An aspartate on a helix of the target, a DUF6894 family protein from an unclassified Bradyrhizobium, lay where the starting nanobody's CDR1 and CDR2 loops met. Beside it, hydrophobic side chains filled the space between the helix and neighboring strands.

Target sequence: MPRYVFRIRQGTYSSDVHVDLADHDAAWHEGAKVCSDLIRDVVEDLKDSPEWRLEVSDEADEPLYLFRLTAETFKKE

Starting nanobody sequence: QVQLVESGGGLVQAGDSLRLSCAASGRLIGIHAIAWFRQAPGKEREFVAAIRWYFTGEYYADSVRGRFTISKDNAKNTVNLRMNSLKSEDTAIYYCAAMLNPDSDDFYDESEYDYWGQGTQVTVSS

The two are predicted to dock like this:
């Protein structure tokens, strides 16, 4: 089974998760599922660190997909 | 900060089934995996099963593979351990634990887990 690398990026935080998946379409759906499941959990973090990224690469480290969650506050203070 | 609360322990007979639950609260975005460990009297704590929180991945100790099933209920933020075909050697205090380091693939190693519940007793009578 091909191995994919899911790189989590938020501010200076960076980490890599390896997942064995059938193909590129499975890697897309895994990334989409992760984003869908985490949205409820990430909202407070996005207020302080307004961008969360999930970068998906194949085992040859070729980039495939980027998922990005962002929040912006338009305050004058 | 993650808080973990186990429930569902009890006294059952050999061959019975039991379901343990681990309710997670606090900063859930930081969780990489939830695992169950167990400790029988006079023995070291041992790995039972683990599940990744957001990514796909389920892991089992050889002694429970095929009998125990770990799952996550996203709506309740709980991890469940369904224990079938229980044996007297399954008697232990069961702990849930949270791993925060997403770089770790050492799901079996208790030193990789950062937060622990207080445990729930499972007793299997012969």

Every structure and effect on binding described here was computed rather than measured. Numbering is sequential along each chain and follows no antibody scheme.

That aspartate, target Asp41, touched binder Leu28 and Ile29 and formed a hydrogen bond with binder Tyr54. Binder Phe55 lay among the hydrophobic residues, while CDR3 reached the strand around target Ser15. Each variant was made from, and compared with, the best design so far, called the reference.

## Variant 1: position 102

Mutating Pro102 to Arg in CDR3 increased predicted affinity. Proline had rested against target Ser15, whereas arginine lay along target Ile8 and Val17 and hydrogen-bonded to Tyr13. Its length probably helped, letting the nonpolar part of the side chain cover hydrophobic surface. This variant became the reference.

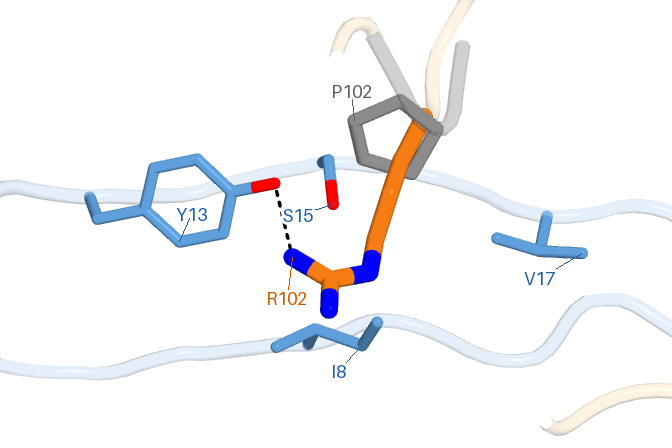
Pro102 to Arg, with the old side chain in gray, the new one in orange, and target Ile8, Tyr13, Ser15 and Val17 in blue. Here and below, any dashes link polar atoms that lie close in one sampled model; the description keeps to bonds found in a majority of the models.

## Variant 2: positions 28, 99 and 102

Together, Leu28 to Arg, Met99 to Leu and Arg102 to Tyr left the ranking about the same. Arg28 formed a salt bridge with target Asp41. Tyr102 touched target Ile8, Tyr13 and Val17 but lacked arginine's hydrogen bond, and position 99 made no steady contact before or after. Opposing effects may have cancelled, and the reference stayed.

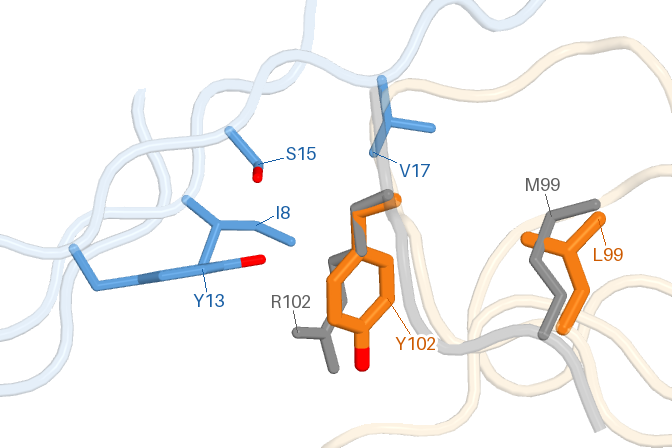
Arg102 to Tyr and Met99 to Leu, with target Ile8, Tyr13, Ser15 and Val17.

## Variant 3: position 27

The Arg27 to Pro variant was predicted to bind far worse and was dropped. This CDR1 arginine had formed a salt bridge with target Asp45, while proline made no lasting contact. Losing the charge pair is the simplest explanation, although proline could also have constrained the loop unfavorably.

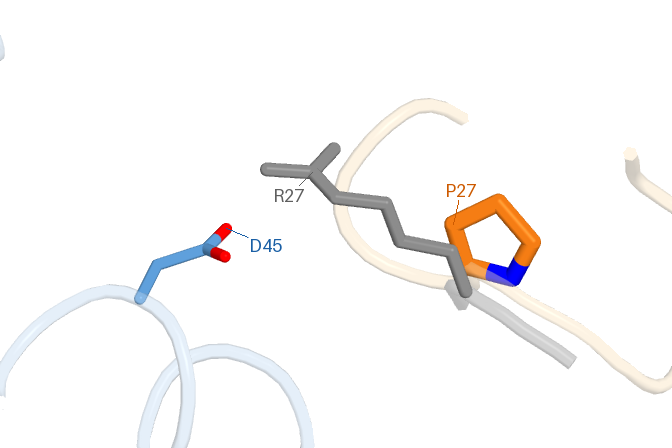
Arg27 to Pro, with target Asp45.

## Variant 4: positions 52 and 54

Changing Arg52 to Trp and Tyr54 to Ile in CDR2 gave a much worse ranking. Trp52 leaned on target Val17 and Val19 in place of arginine's hydrogen bond to the His18 backbone. Ile54 still touched the helix but could not replace the hydrogen bond to target Asp41. Binder Arg27 also lost its salt bridge. Hydrophobic contact apparently did not repay these polar losses, and neither mutation was kept.

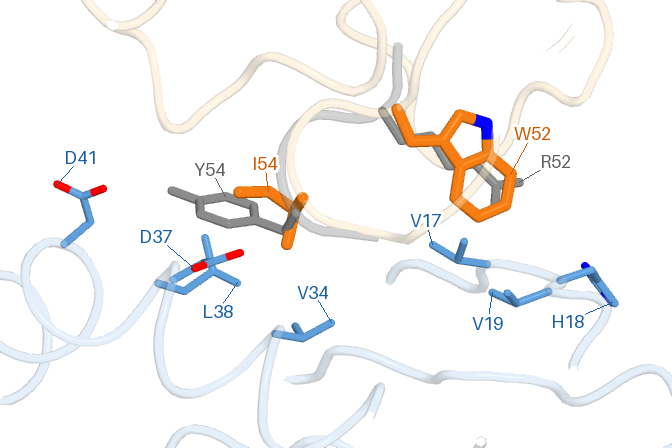
Tyr54 to Ile and Arg52 to Trp, with target residues including Val17, His18, Val19 and Asp41.

## Variant 5: positions 28, 55 and 102

With Leu28 to Ile, Phe55 to Trp and Arg102 to Lys, the design greatly underperformed in silico and was discarded. The nanobody could not be placed reliably, so its contacts cannot explain the result. Phe55 had nestled among target Phe6, Ile8, Val17, Val19, Val34 and Leu54, where a larger ring might fit poorly, but the other mutations may have contributed.

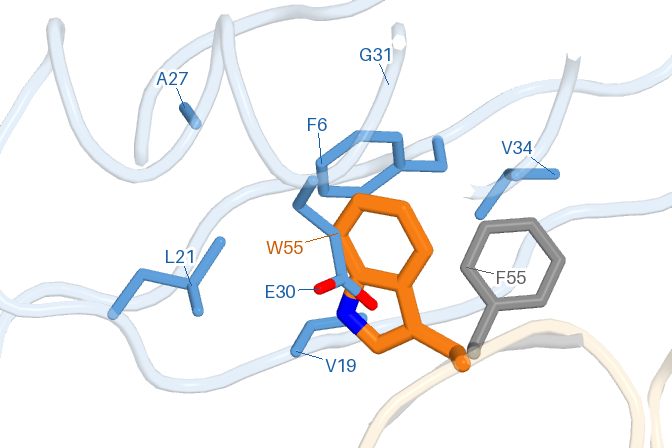
Phe55 to Trp, with the variant laid onto the earlier design's pose and target residues including Phe6, Val19, Glu30 and Val34.

## Variant 6: positions 28 and 100

Pairing Leu28 to Arg with Leu100 to Gly was expected to reduce affinity, so the reference stood. Arg28 made a salt bridge with target Asp41. Position 100 had no steady contact in either form, yet binder Asn101 gained a hydrogen bond to target Tyr13, while Arg102 lost its own and left target Ile8. Glycine's flexibility may have let CDR3 rearrange.

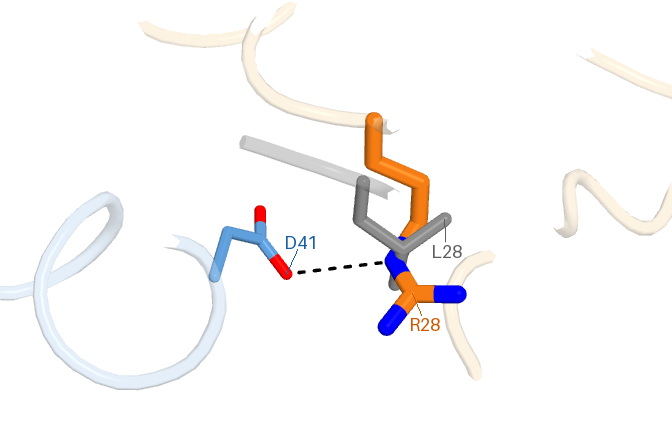
Leu28 to Arg, with target Asp41.

## Variant 7: positions 54, 55 and 56

After Tyr54 to Leu, Phe55 to Tyr and Thr56 to Ser, predicted affinity decreased sharply. The nanobody adopted a different pose. Tyr55 lay outside the hydrophobic pocket, hydrogen-bonding to residues including target Gln10 and Asp45, while the new leucine took over part of the pocket. Ser56 touched target Tyr13, where threonine had bonded to Glu30. The original CDR2 residues thus seemed to set the orientation, and they were retained.

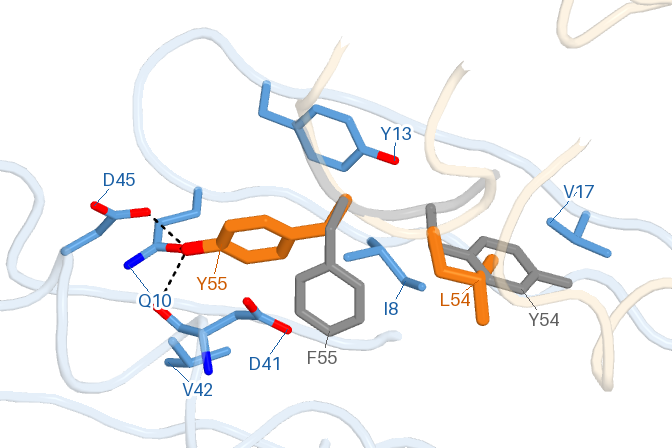
Phe55 to Tyr and Tyr54 to Leu, with the old binder laid onto the new pose and target residues including Ile8, Gln10, Tyr13 and Asp45.

## Variant 8: positions 52 and 103

The combination of Arg52 to Ile and Asp103 to Asn ranked far worse and was set aside. Asn103 preserved aspartate's contacts with target Ser15 and the Asp16 backbone, adding a hydrogen bond to Ser15. Ile52, however, lost the bond to the target His18 backbone and offered nothing in return. That loss is the likelier cause, though it was not isolated.

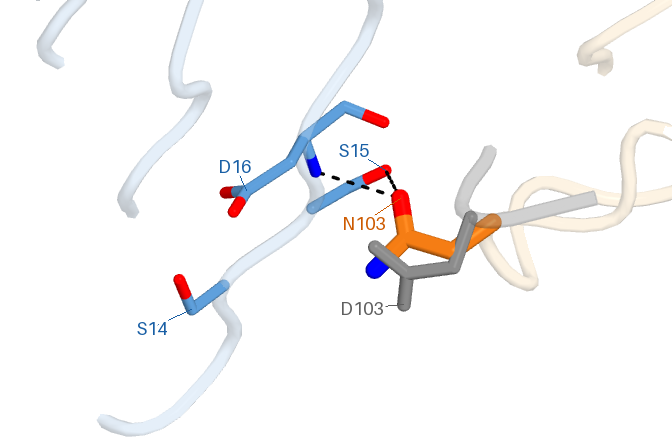
Asp103 to Asn, with target Ser14, Ser15 and Asp16.

## Variant 9: positions 99 and 102

A design carrying Met99 to Leu and Arg102 to Tyr was predicted to bind better and became the reference. Tyr102 kept contact with target Ile8 and Val17 without the hydrogen bond to Tyr13. An aromatic ring may suit this nonpolar patch better than a charged side chain, or Leu99, which made no steady contact, may have helped indirectly. Variant 2 differed only by Arg28, which apparently offset the gain there.

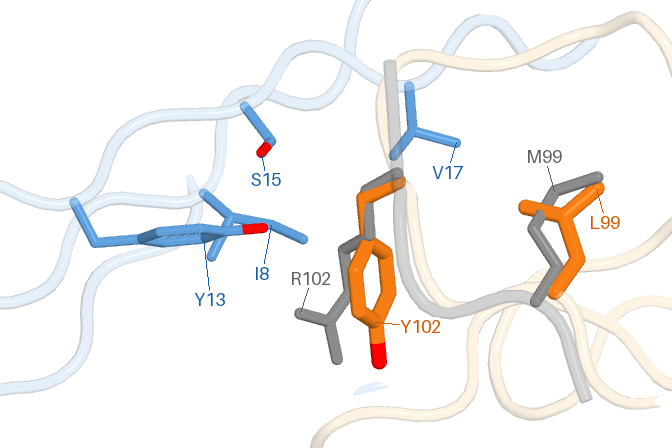
Arg102 to Tyr and Met99 to Leu, with target Ile8, Tyr13, Ser15 and Val17.

## Variant 10: positions 28 and 111

Introducing Leu28 to Arg and Ser111 to Glu lowered predicted affinity, and the pair was not carried forward. Arg28 again replaced leucine's contact with target Asp41 by a salt bridge, while neither residue at 111 engaged the target consistently. These contacts do not account for the decline.

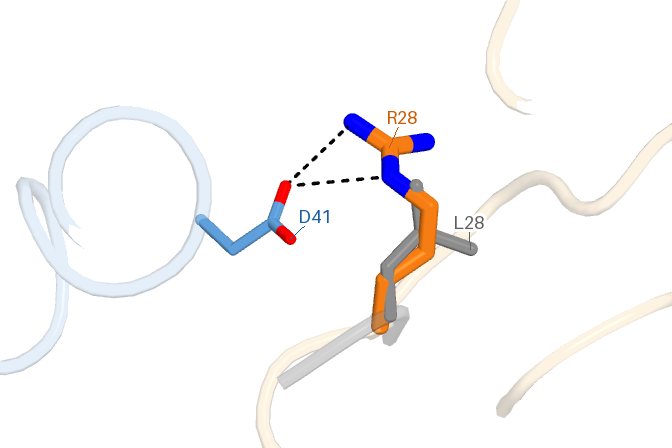
Leu28 to Arg, with target Asp41.

## Variant 11: positions 28, 29 and 103

Leu28 to Arg, Ile29 to Phe and Asp103 to Val together underperformed by a wide margin in silico. Arg28 paired with target Asp41, and Phe29 added target Tyr13 and Trp52 to isoleucine's contacts. Valine removed a negative charge near target Asp16, but also lost the hydrogen bond to that residue's backbone and the contact with Ser15. Releasing the strand, or crowding by Phe29, may have outweighed the additions. The reference was unchanged.

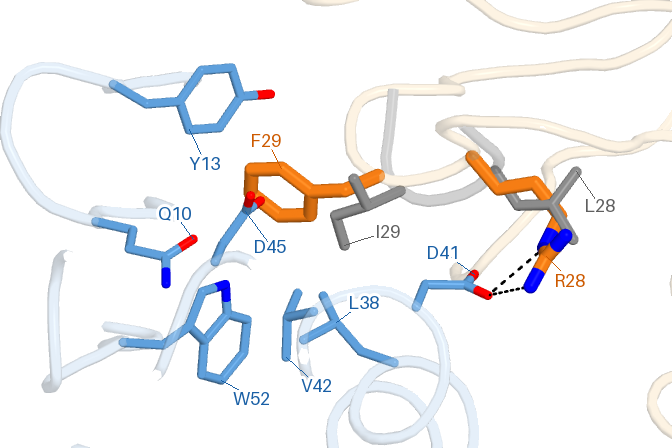
Ile29 to Phe and Leu28 to Arg, with target residues including Tyr13, Leu38, Asp41 and Trp52.

## Variant 12: positions 56 and 102

Mutating Thr56 to Pro and Tyr102 to Phe was expected to reduce affinity greatly, and neither change was kept. Phe102 touched target Ile8 and Val17 just as tyrosine had. Pro56 rested on target Val19 and Glu30 but, lacking both a backbone NH and a hydroxyl, lost threonine's hydrogen bonding to Glu30. This points toward position 56, although a framework bond from Asn77 to target Arg40 also disappeared.

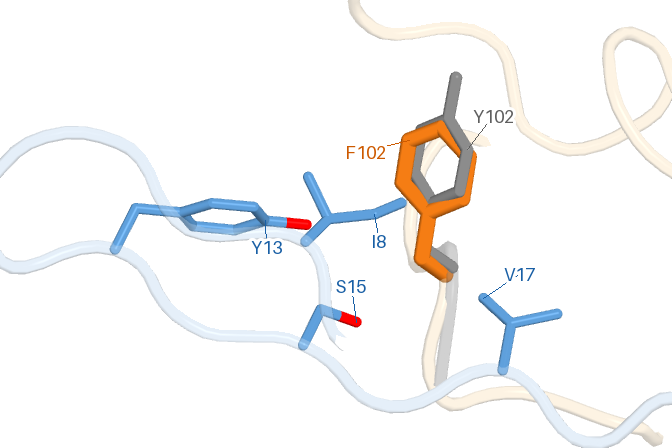
Tyr102 to Phe, with target Ile8, Tyr13, Ser15 and Val17.

## Variant 13: positions 28 and 54

The variant with Leu28 to Phe and Tyr54 to Phe ranked much worse and was dropped. Phe28 only grazed target Asp41. Phe54 stayed against target Asp37 and Leu38 but lost tyrosine's other contacts, including the hydrogen bond to Asp41. Framework Asn74 and Asn77 also let go of target Arg40, suggesting a looser hold along the helix.

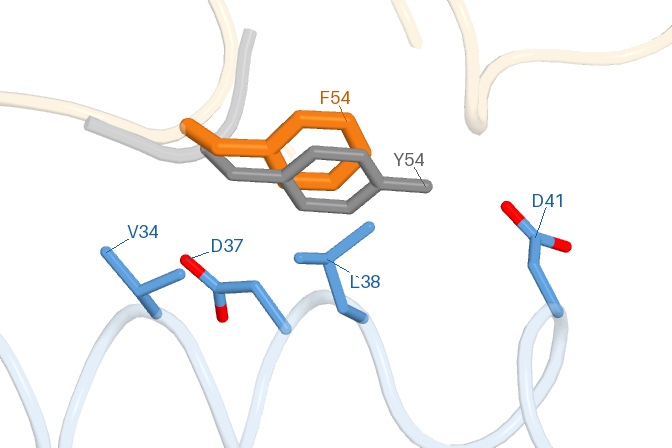
Tyr54 to Phe, with target Val34, Asp37, Leu38 and Asp41.

## Variant 14: positions 28 and 56

With Leu28 to Ser and Thr56 to Glu, predicted affinity fell steeply, leaving the reference in place. The small serine scarcely reached target Asp41. Glu56 kept the backbone hydrogen bond to target Glu30 and gained a salt bridge with Lys33, but it replaced threonine's side-chain bond to Glu30 with a like charge. Binder Lys72 also approached target Lys33. Repulsion and lost contact plausibly both contributed.

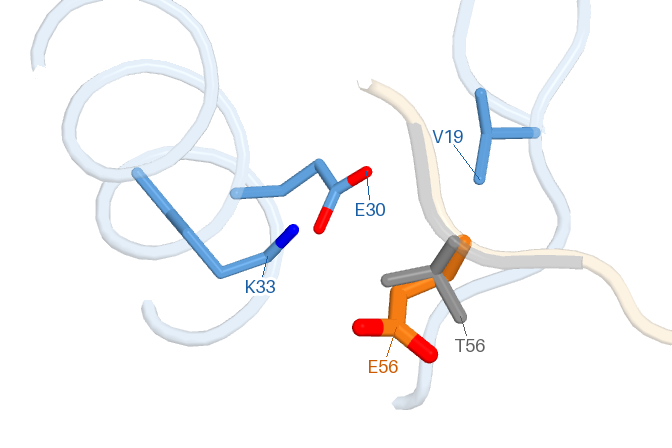
Thr56 to Glu, with target Val19, Glu30 and Lys33.

## Variant 15: positions 54 and 103

The Tyr54 to Phe and Asp103 to Ser variant was predicted to bind far worse and was discarded. Ser103 kept the bond to the target Asp16 backbone but no longer rested on Ser15. Phe54 again lost target Val34 and Asp41, and the framework again released target Arg40. The pattern shared with variant 13 implicates the tyrosine hydroxyl, though its removal was never tested alone.

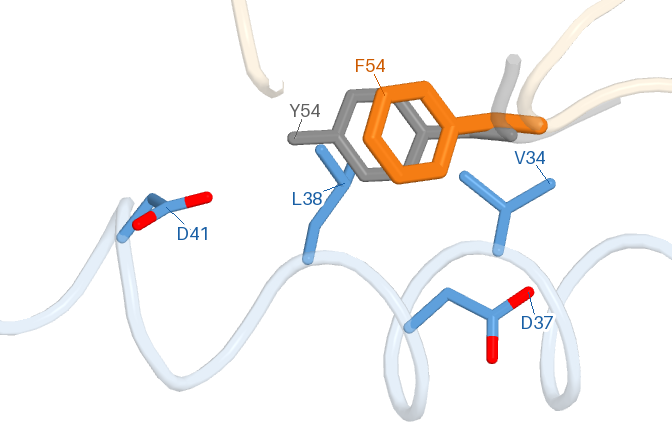
Tyr54 to Phe, with target Val34, Asp37, Leu38 and Asp41.

## Variant 16: positions 28, 30 and 100

Combined, Leu28 to Arg, Gly30 to Asn and Leu100 to Gly outperformed the reference in silico and were carried forward. Arg28 formed its salt bridge with target Asp41, positions 30 and 100 remained without steady contacts, and binder Ile29 and Tyr54 lost some contact with the helix. This does not explain the gain. Since Arg28 with Gly100 had ranked worse in variant 6, the difference may lie in Asn30 or in a CDR3 now carrying Leu99 and Tyr102.

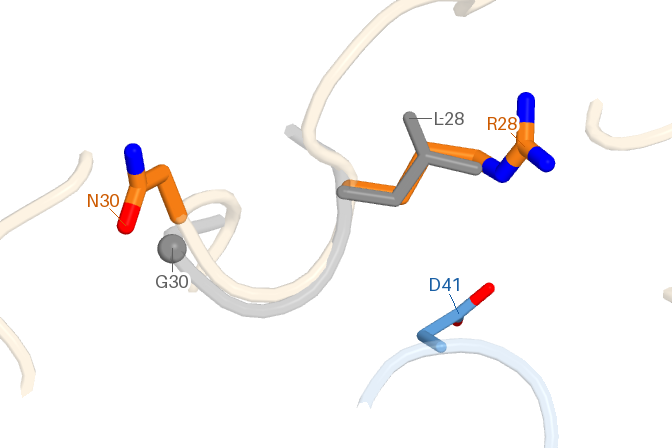
Leu28 to Arg and Gly30 to Asn, with target Asp41.

## Variant 17: position 55

On its own, Phe55 to Trp ranked worse, so phenylalanine stayed. Tryptophan kept most of the pocket contacts but lost target Leu54 and touched target Glu30 instead. The larger ring probably could not settle as well between the strands and the helix.

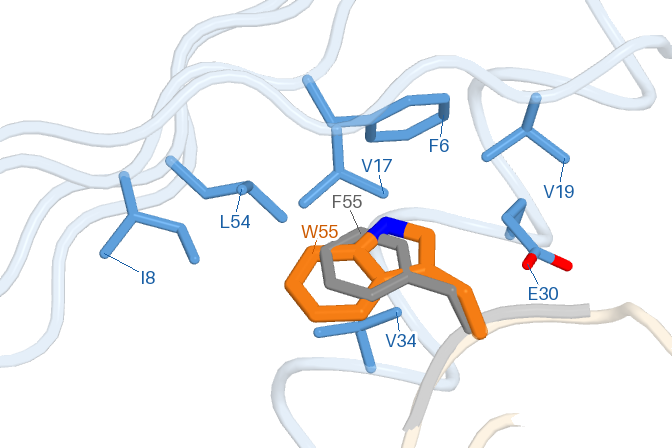
Phe55 to Trp, with target Phe6, Ile8, Val17, Val19, Glu30, Val34 and Leu54.

## The final design and what the target favors

Variant 16 was the best design and ranked far better than the start. It carried Leu28 to Arg, Gly30 to Asn, Met99 to Leu, Leu100 to Gly and Pro102 to Tyr.

Final sequence: QVQLVESGGGLVQAGDSLRLSCAASGRRINIHAIAWFRQAPGKEREFVAAIRWYFTGEYYADSVRGRFTISKDNAKNTVNLRMNSLKSEDTAIYYCAALGNYDSDDFYDESEYDYWGQGTQVTVSS

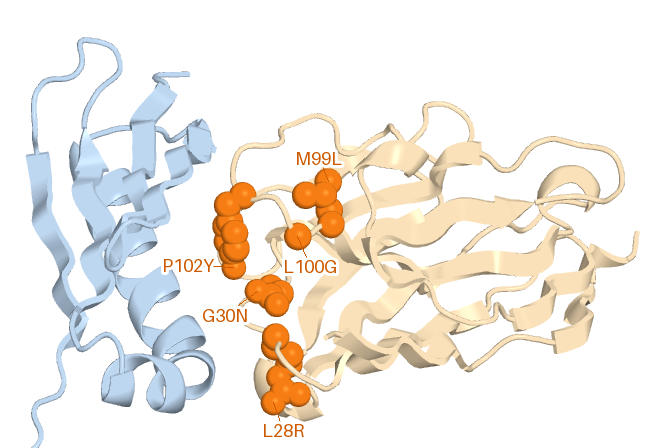
The final complex, with the target in pale blue, the binder in pale orange and side chains that differ from the start as orange spheres.

The predictions favored a hydrophobic center surrounded by well-matched polar contacts. In CDR2, that meant Phe55 in the pocket, Tyr54 offering its hydroxyl to target Asp41, Thr56 bonding to target Glu30, and Arg52 reaching the target His18 backbone. In CDR1, Arg27 supplied a positive charge for target Asp45. In CDR3, a long or aromatic side chain at 102 covered target Ile8 and Val17, while a polar residue at 103 held the adjoining strand. Only positions 27, 55 and 102 were mutated singly against the reference, so the other preferences are less certain.

The predictions argued against enlarging Phe55, placing proline at 27 or 56, setting an acid beside target Glu30, or trading hydrogen-bonding side chains for purely hydrophobic ones. A salt bridge from Arg28 to target Asp41 appeared in better, unchanged and worse variants alike, so an added charge pair was not by itself a sign of higher predicted affinity.